# Mutating a minibinder against a FeoA-like domain

The target was a bacterial ferrous iron transporter FeoA-like domain-containing protein: MPHADPRSARNGRGRLVSTPVATPSLDQLRPGGRGRITRIDGEDGLVQRLMEMGLLEGEEVEVVGFAPMGDPMEVRLGDYRLSLRRVEAARVHVEPL

The starting design was a 63-residue minibinder: PPYDYWSIQVPLPGPPSDEQFRKALRIAERIARRNRDLDVADLRIEPDGDESIAHVYFEPRPQ

Modelled complex:
């Protein structure tokens, strides 16, 4: 039996991407973009409400899209979506995934 | 100033049903329980094409 070279297929899936961005805010991700929440800036009341809705450090969030008027934006937190104004999303810092 | 309440949307496969409603309510109650400061004020499930979407509204719990 001839020997098939198992490396003849190029591994075209280099996931390694040079990403210069360290911690953008949630509103800066593109639709479909995912990030892990690292920090939320702001006043106690608003920050507490954002955390109560599931925007917690360590949680993964995905940007679903933006409304036609450009505000609000919609994000996915697991099995539900949350509408955020851009000014609210700008307080949420993420590590892109 | 912070909002007195927030809303979420829960996309659900298939048409509105008791099962879809309970699924959305479970998600809503999980959120409300997180800090004890919110109650589920309203939950409406509506058709969304061949699927459903539940709108859940929260309000602050009275002290």
């Amino acid at each position: 039996m001839p020997h098939a070279d198992p490396r003849s297929a190029r591994n075209g899936r280099g996931r390694l991407v040079s990403t210069p961005v360290a911690t953008p805010s949630l509103d800066q991700l593109r639709p479909g973009g995912r990030g892990r929440i690292t920090r939320i800036d702001g006043e106690d009341g608003l920050v507490q409400r954002l955390m109560e809705m599931g925007l917690l450090e360590g949680e993964e969030v995905e940007v679903v899209g933006f409304a036609p008027m450009g505000d609000p934006m919609e994000v996915r937190l697991g099995d539900y979506r949350l509408s955020l104004r851009r000014v609210e999303a700008a307080r949420v810092h993420v590590e892109p995934l | 100033p912070p909002y007195d309440y927030w809303s979420i949307q829960v996309p659900l496969p298939g048409p509105p049903s008791d099962e879809q409603f309970r699924k959305a309510l479970r998600i809503a109650e999980r959120i409300a329980r997180r800090n004890r400061d919110l109650d589920v004020a309203d939950l409406r499930i509506e058709p969304d094409g061949d699927e459903s979407i539940a709108h859940v509204y929260f309000e602050p719990r009275p002290q």

The site centred on a target strand running from Tyr80 to Leu84, flanked by Asp79 and Arg85 in loops, with Arg49, Glu52 and Met53 on a nearby helix. The binder's first strand met the target strand backbone to backbone, its helix lay against Asp79 and Tyr80, and its N-terminal loop reached Arg49, Met53 and Arg85. All structures here were modelled rather than measured, so every effect on binding is a prediction.

## Round 1: Ile31Phe

Ile31Phe, in the binder's helix, gave a far poorer predicted binder than the starting design. Isoleucine had rested against target Tyr80, whereas the phenylalanine variant could not be placed reliably on the target. The ring may have been too bulky, though an uncertain pose could not confirm that.

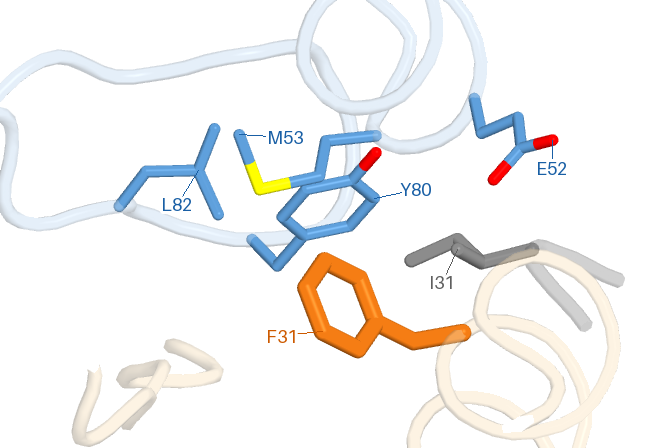
Ile31Phe near target Glu52, Met53, Tyr80 and Leu82, with the old side chain gray, the new one orange and target residues blue. Only one of the repeated predictions is pictured each time, with dashes for its possible hydrogen bonds; only those that persist from model to model count as bonds in the text.

## Round 2: Tyr5Pro

Tyr5Pro, in the N-terminal loop, outperformed the start in silico by a wide margin and became the working design. Tyrosine had made no consistent contact, but proline lay against target Arg49 and hydrogen-bonded to it through the backbone. Binder Tyr3 also gained a hydrogen bond to target Glu88. Proline restricts backbone rotation, so it probably held the loop in a shape that suited this surface.

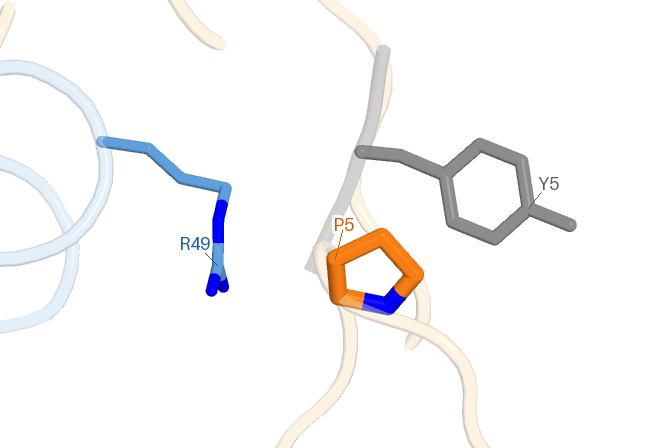
Tyr5Pro beside target Arg49, with the old binder laid onto the new pose.

## Round 3: Tyr3Phe

Tyr3Phe, in the same loop, underperformed the working design in silico. Tyrosine had hydrogen-bonded to target Arg49 and Glu88 while touching Pro72, Ser83, Leu84 and Arg85. Phenylalanine, which lacks the hydroxyl, kept only the contacts with Ser83, Leu84 and Arg85. A new hydrogen bond from binder Arg34 to target Tyr80 apparently did not compensate.

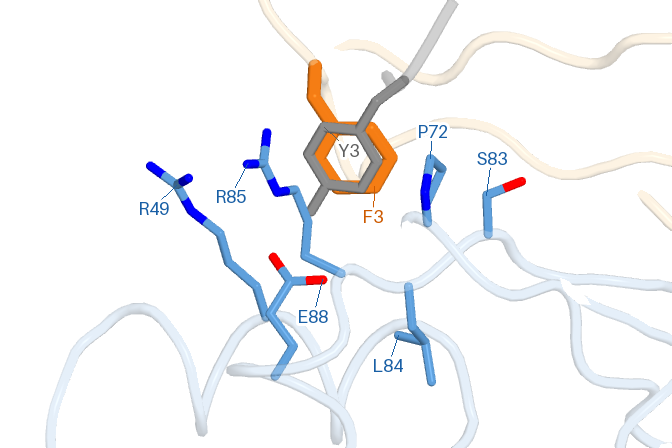
Tyr3Phe among target Arg49, Pro72, Ser83, Leu84, Arg85 and Glu88.

## Round 4: Leu38Phe

With Leu38Phe, in the loop after the binder's helix, the design was a poorer predicted binder. Leucine had only grazed target Glu52 and Met53. Phenylalanine settled against Glu52, but binder Trp6 lost its contact with Met53, suggesting that the larger ring had disturbed a more useful interaction.

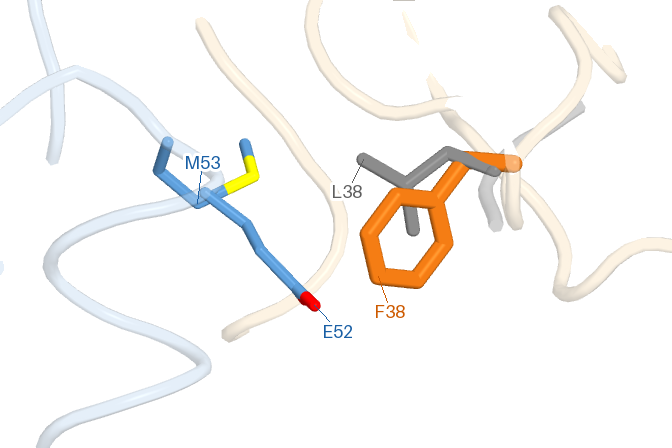
Leu38Phe beside target Glu52 and Met53.

## Round 5: Pro5Ala

Pro5Ala underperformed heavily in silico, so proline stayed. Alanine kept neither the side-chain contact nor the backbone hydrogen bond with target Arg49, and binder Tyr3 came away from target Ser83, Leu84 and Arg85. Simply being smaller than tyrosine was evidently not enough, which supported the idea that proline organised the loop.

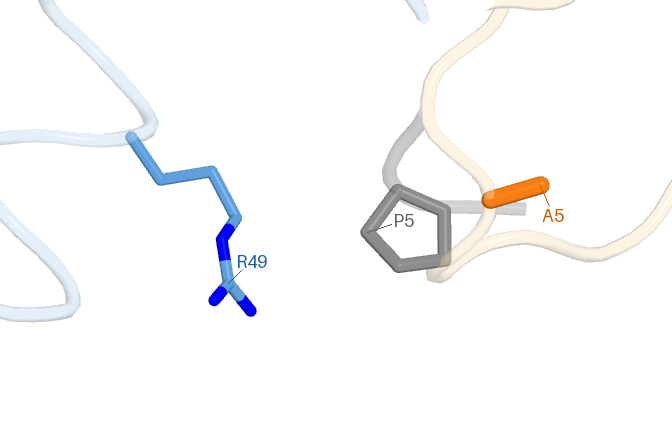
Pro5Ala next to target Arg49.

## Round 6: Gln9Arg

Gln9Arg, on the binder's first strand, made a better predicted binder and joined Pro5 in the working design. Arginine preserved glutamine's backbone hydrogen bond with target Arg81 and added a salt bridge to target Glu74. It also brought a positive charge close to Arg81, but the attraction seemed to outweigh that repulsion.

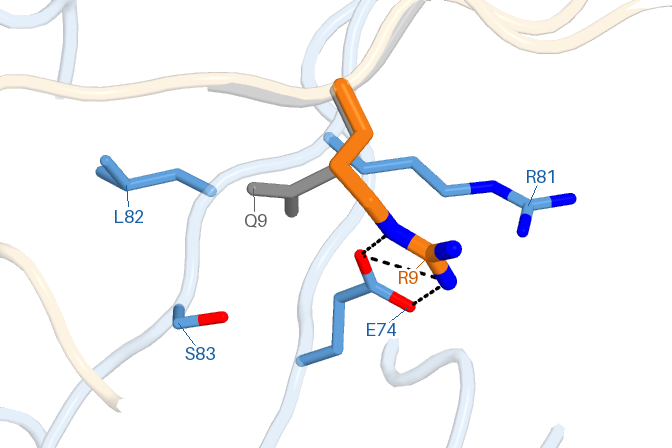
Gln9Arg with target Glu74, Arg81, Leu82 and Ser83.

## Round 7: Pro5Tyr

The reversion Pro5Tyr produced a much poorer predicted binder. This time tyrosine did engage the target, touching Arg49 and Glu88 and hydrogen-bonding to the latter. However, proline's backbone bond to Arg49 disappeared, and binder Tyr3 lost both its contact with target Ser83 and its own bond to Glu88. The tyrosines may have competed for that glutamate in a looser loop.

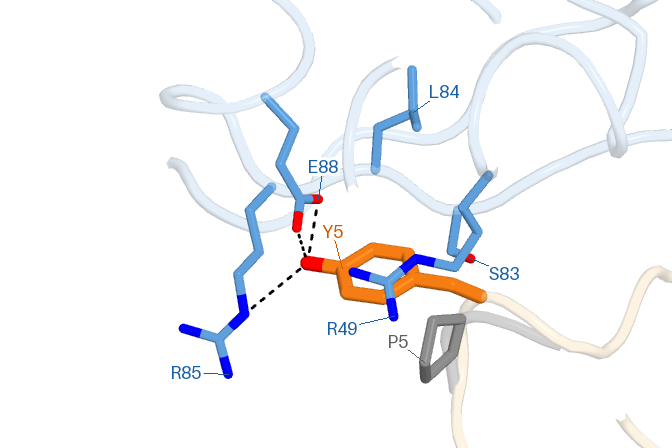
Pro5Tyr with target Arg49, Ser83, Leu84, Arg85 and Glu88.

## Round 8: Asn35His

Asn35His, just past the binder's helix, performed on a par with the working design in silico and was not kept. Histidine leaned on target Glu52 as asparagine had, and its ring added no new interaction.

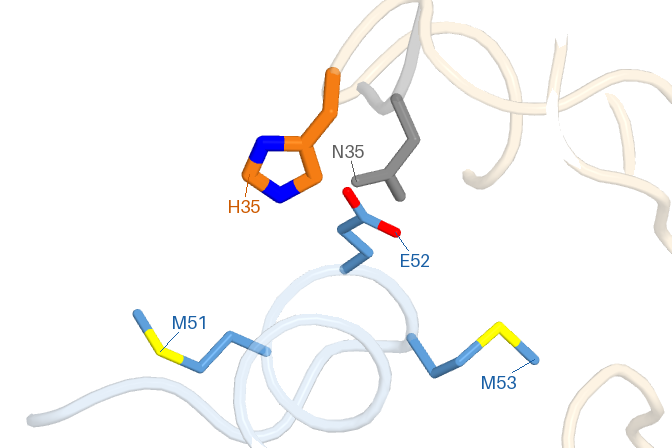
Asn35His near target Met51, Glu52 and Met53.

## Round 9: Tyr3Phe

Tyr3Phe, now tried with Arg9 present, was again a poorer predicted binder than the working design. The ring touched target Leu84, Arg85 and Glu88, but tyrosine's hydrogen bonds to Arg49 and Glu88 were gone, as were its contacts with Pro72 and Ser83. Binder Pro5 also lost its backbone bond to Arg49, hinting that these loop residues supported each other.

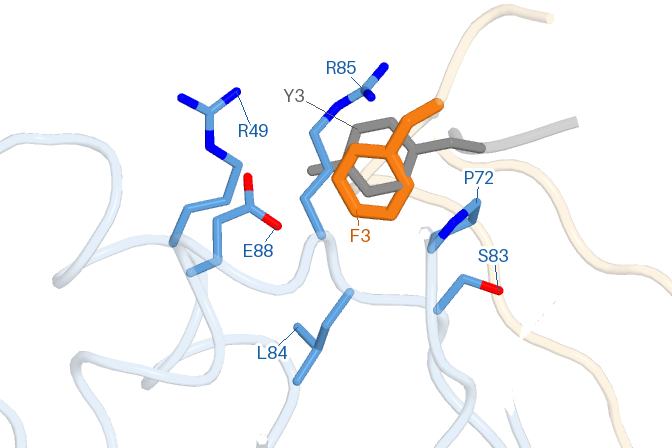
Tyr3Phe alongside target Arg49, Pro72, Ser83, Leu84, Arg85 and Glu88.

## Round 10: Trp6Arg

The loop mutation Trp6Arg underperformed in silico. Tryptophan had lain against target Arg49 and Met53, whereas arginine scarcely reached either, and binder Pro5 let go of Arg49 altogether. A broad aromatic face suits both methionine and arginine, while a positive side chain was probably unwelcome beside Arg49.

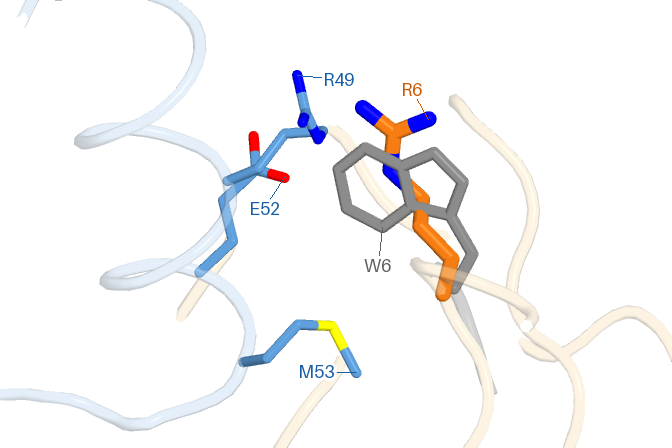
Trp6Arg near target Arg49, Glu52 and Met53.

## Round 11: Arg9Tyr

Arg9Tyr gave a poorer predicted binder, and arginine was retained. The backbone pairing with target Arg81 survived and the like-charge approach was relieved, but the salt bridge to target Glu74 was lost. With both glutamine and tyrosine trailing arginine, that bridge was the likely advantage.

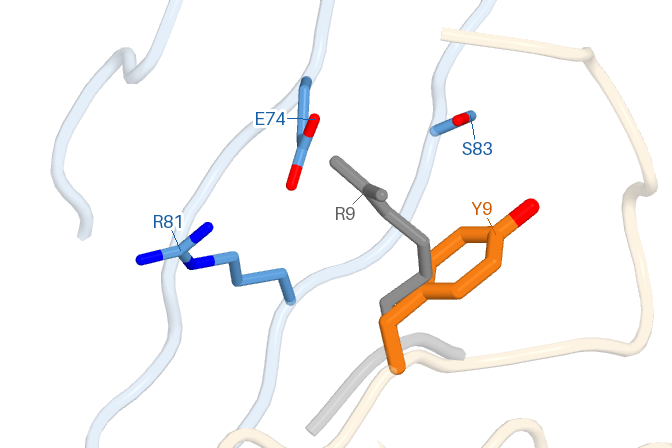
Arg9Tyr with target Glu74, Arg81 and Ser83.

## Round 12: Ile27Met

Ile27Met, in the binder's helix, greatly underperformed the working design in silico. Methionine touched target Asp79 and Tyr80 just as isoleucine had, but the salt bridge from binder Arg30 to Asp79 broke. The longer, more flexible side chain may have shifted how the helix sat on the target.

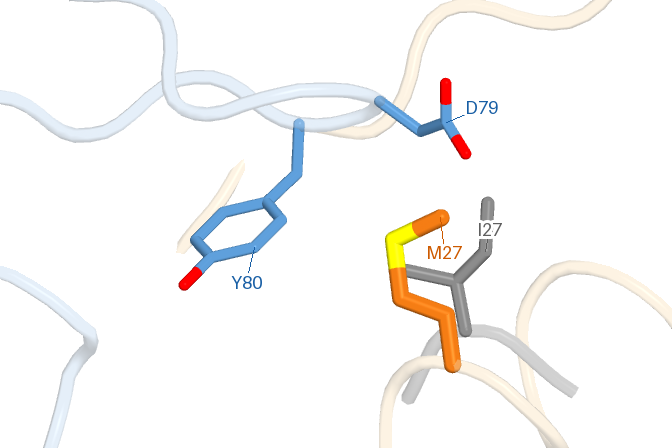
Ile27Met beside target Asp79 and Tyr80.

## Round 13: Ser7Ala

Ser7Ala, on the first strand, yielded a better predicted binder and was carried forward with Pro5 and Arg9. Serine and alanine both made only glancing contact with target Met53 and Leu82, so the contacts did not explain the gain.

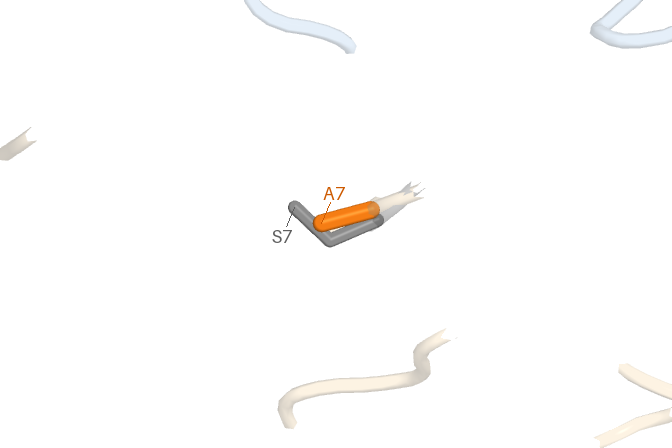
Ser7Ala, with no target residue close enough to be drawn.

## Round 14: Ile8Leu

Ile8Leu, one position along the strand, was a far poorer predicted binder than the new working design. Isoleucine had rested on target Tyr80, and leucine reached Met53 and Leu82 as well, so lost contacts were not the explanation. Isoleucine's beta-branched side chain favors a strand conformation, which may have mattered more than extra reach.

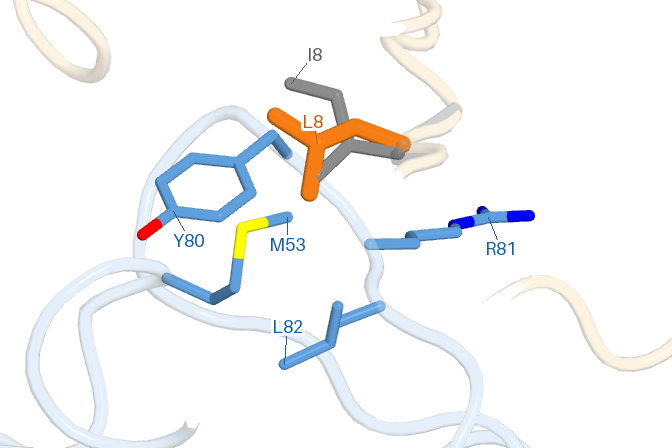
Ile8Leu among target Met53, Tyr80, Arg81 and Leu82.

## Round 15: Val10His

Val10His, also on the first strand, underperformed by a large margin in silico. Valine had only brushed target Asp79 and Tyr80, yet with histidine the complex had no dependable arrangement. A larger, polar ring may have upset the strand or its fit against the target, but that remained conjecture.

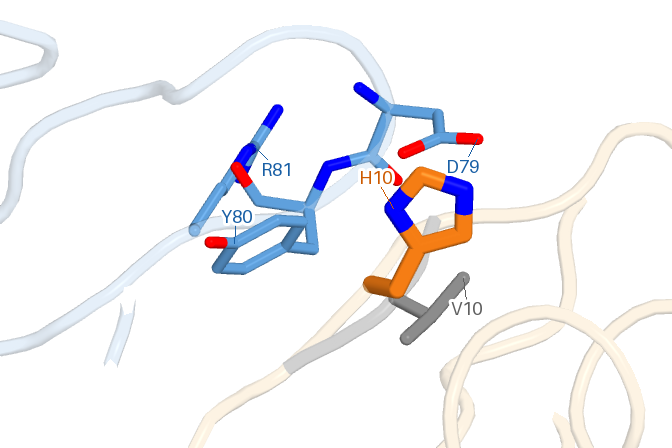
Val10His near target Asp79, Tyr80 and Arg81, with the variant laid onto the earlier design's pose.

## Round 16: Tyr3Phe

On the design carrying Ala7, Tyr3Phe once more underperformed in silico. Phenylalanine stayed against target Leu84, Arg85 and Glu88, but gave up the hydrogen bond to Glu88 and the contacts with Pro72 and Ser83. The same outcome in every background pointed to the tyrosine hydroxyl as a useful part of the interface.

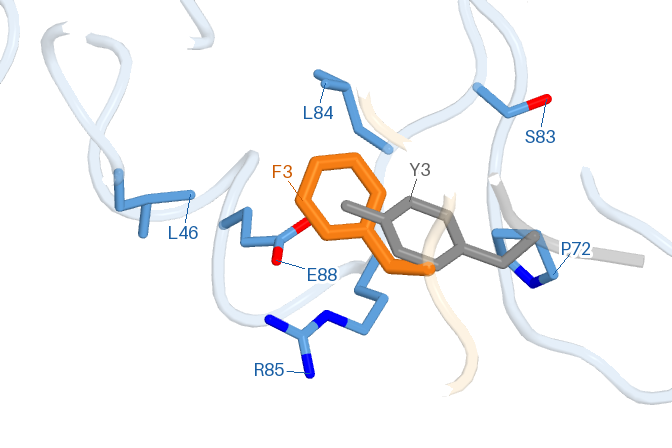
Tyr3Phe with target Leu46, Pro72, Ser83, Leu84, Arg85 and Glu88.

## Round 17: Asn35Asp

Asn35Asp left predicted binding essentially unchanged and was not adopted. By now asparagine only skimmed target Met51 and Glu52, and aspartate made no lasting contact. Since histidine had been tolerated too, this loop position appeared peripheral.

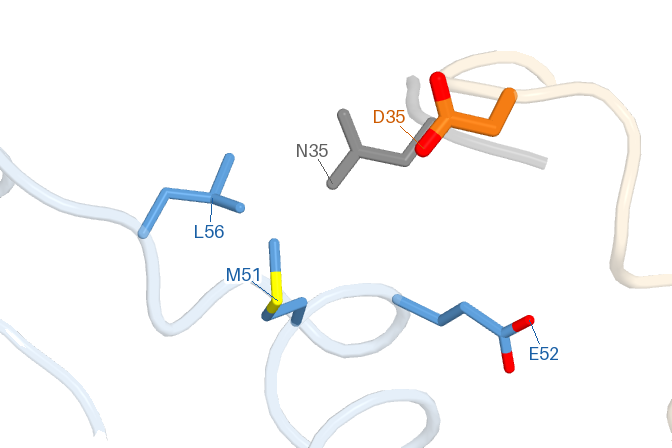
Asn35Asp near target Met51, Glu52 and Leu56.

## The final design

The best design overall carried Tyr5Pro/Ser7Ala/Gln9Arg and was a far better predicted binder than the start, with a confidently modelled interface.

Its sequence was: PPYDPWAIRVPLPGPPSDEQFRKALRIAERIARRNRDLDVADLRIEPDGDESIAHVYFEPRPQ

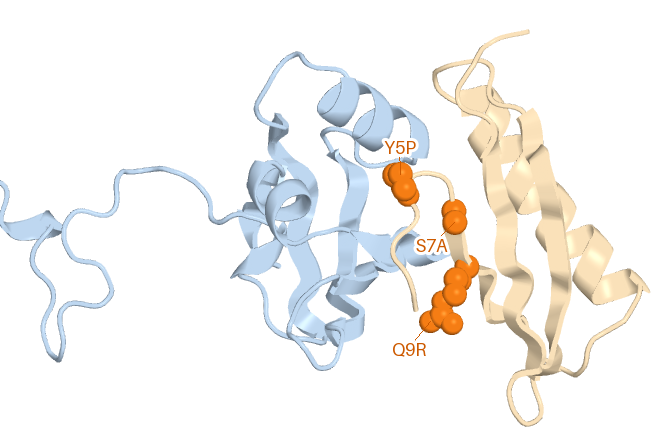
The whole final complex, with the target pale blue, the binder pale orange and the side chains that differ from the start as orange spheres.

## What this target wants from a binder

In the binder's N-terminal loop, the predictions favored tyrosine at position 3, lying across target Pro72 and Ser83 to Arg85 and hydrogen-bonding to Glu88. They also favored proline at 5 against target Arg49, and tryptophan at 6 against Arg49 and Met53. These residues seemed to work as a unit, since changing one often cost a neighbour its contacts.

Along the first strand, the preference was for alanine over serine at 7, beta-branched isoleucine and valine at 8 and 10, and arginine at 9, which combined backbone pairing to target Arg81 with a salt bridge to Glu74. In the helix, isoleucines at 27 and 31 covered target Tyr80, while binder Arg30 paired with Asp79 and binder Arg34 hydrogen-bonded to Tyr80. These helix arginines were never mutated, nor were binder Pro11 and Phe58, which touched target Arg81 and Met53 respectively.

The predictions disfavored removing the hydroxyl at 3, replacing proline at 5 with alanine or tyrosine, putting arginine at 6 or tyrosine at 9, and introducing the rings tried at 10, 31 and 38. Position 35 tolerated both substitutions, but around target Tyr80 even conservative swaps of isoleucine for leucine or methionine sharply reduced predicted binding.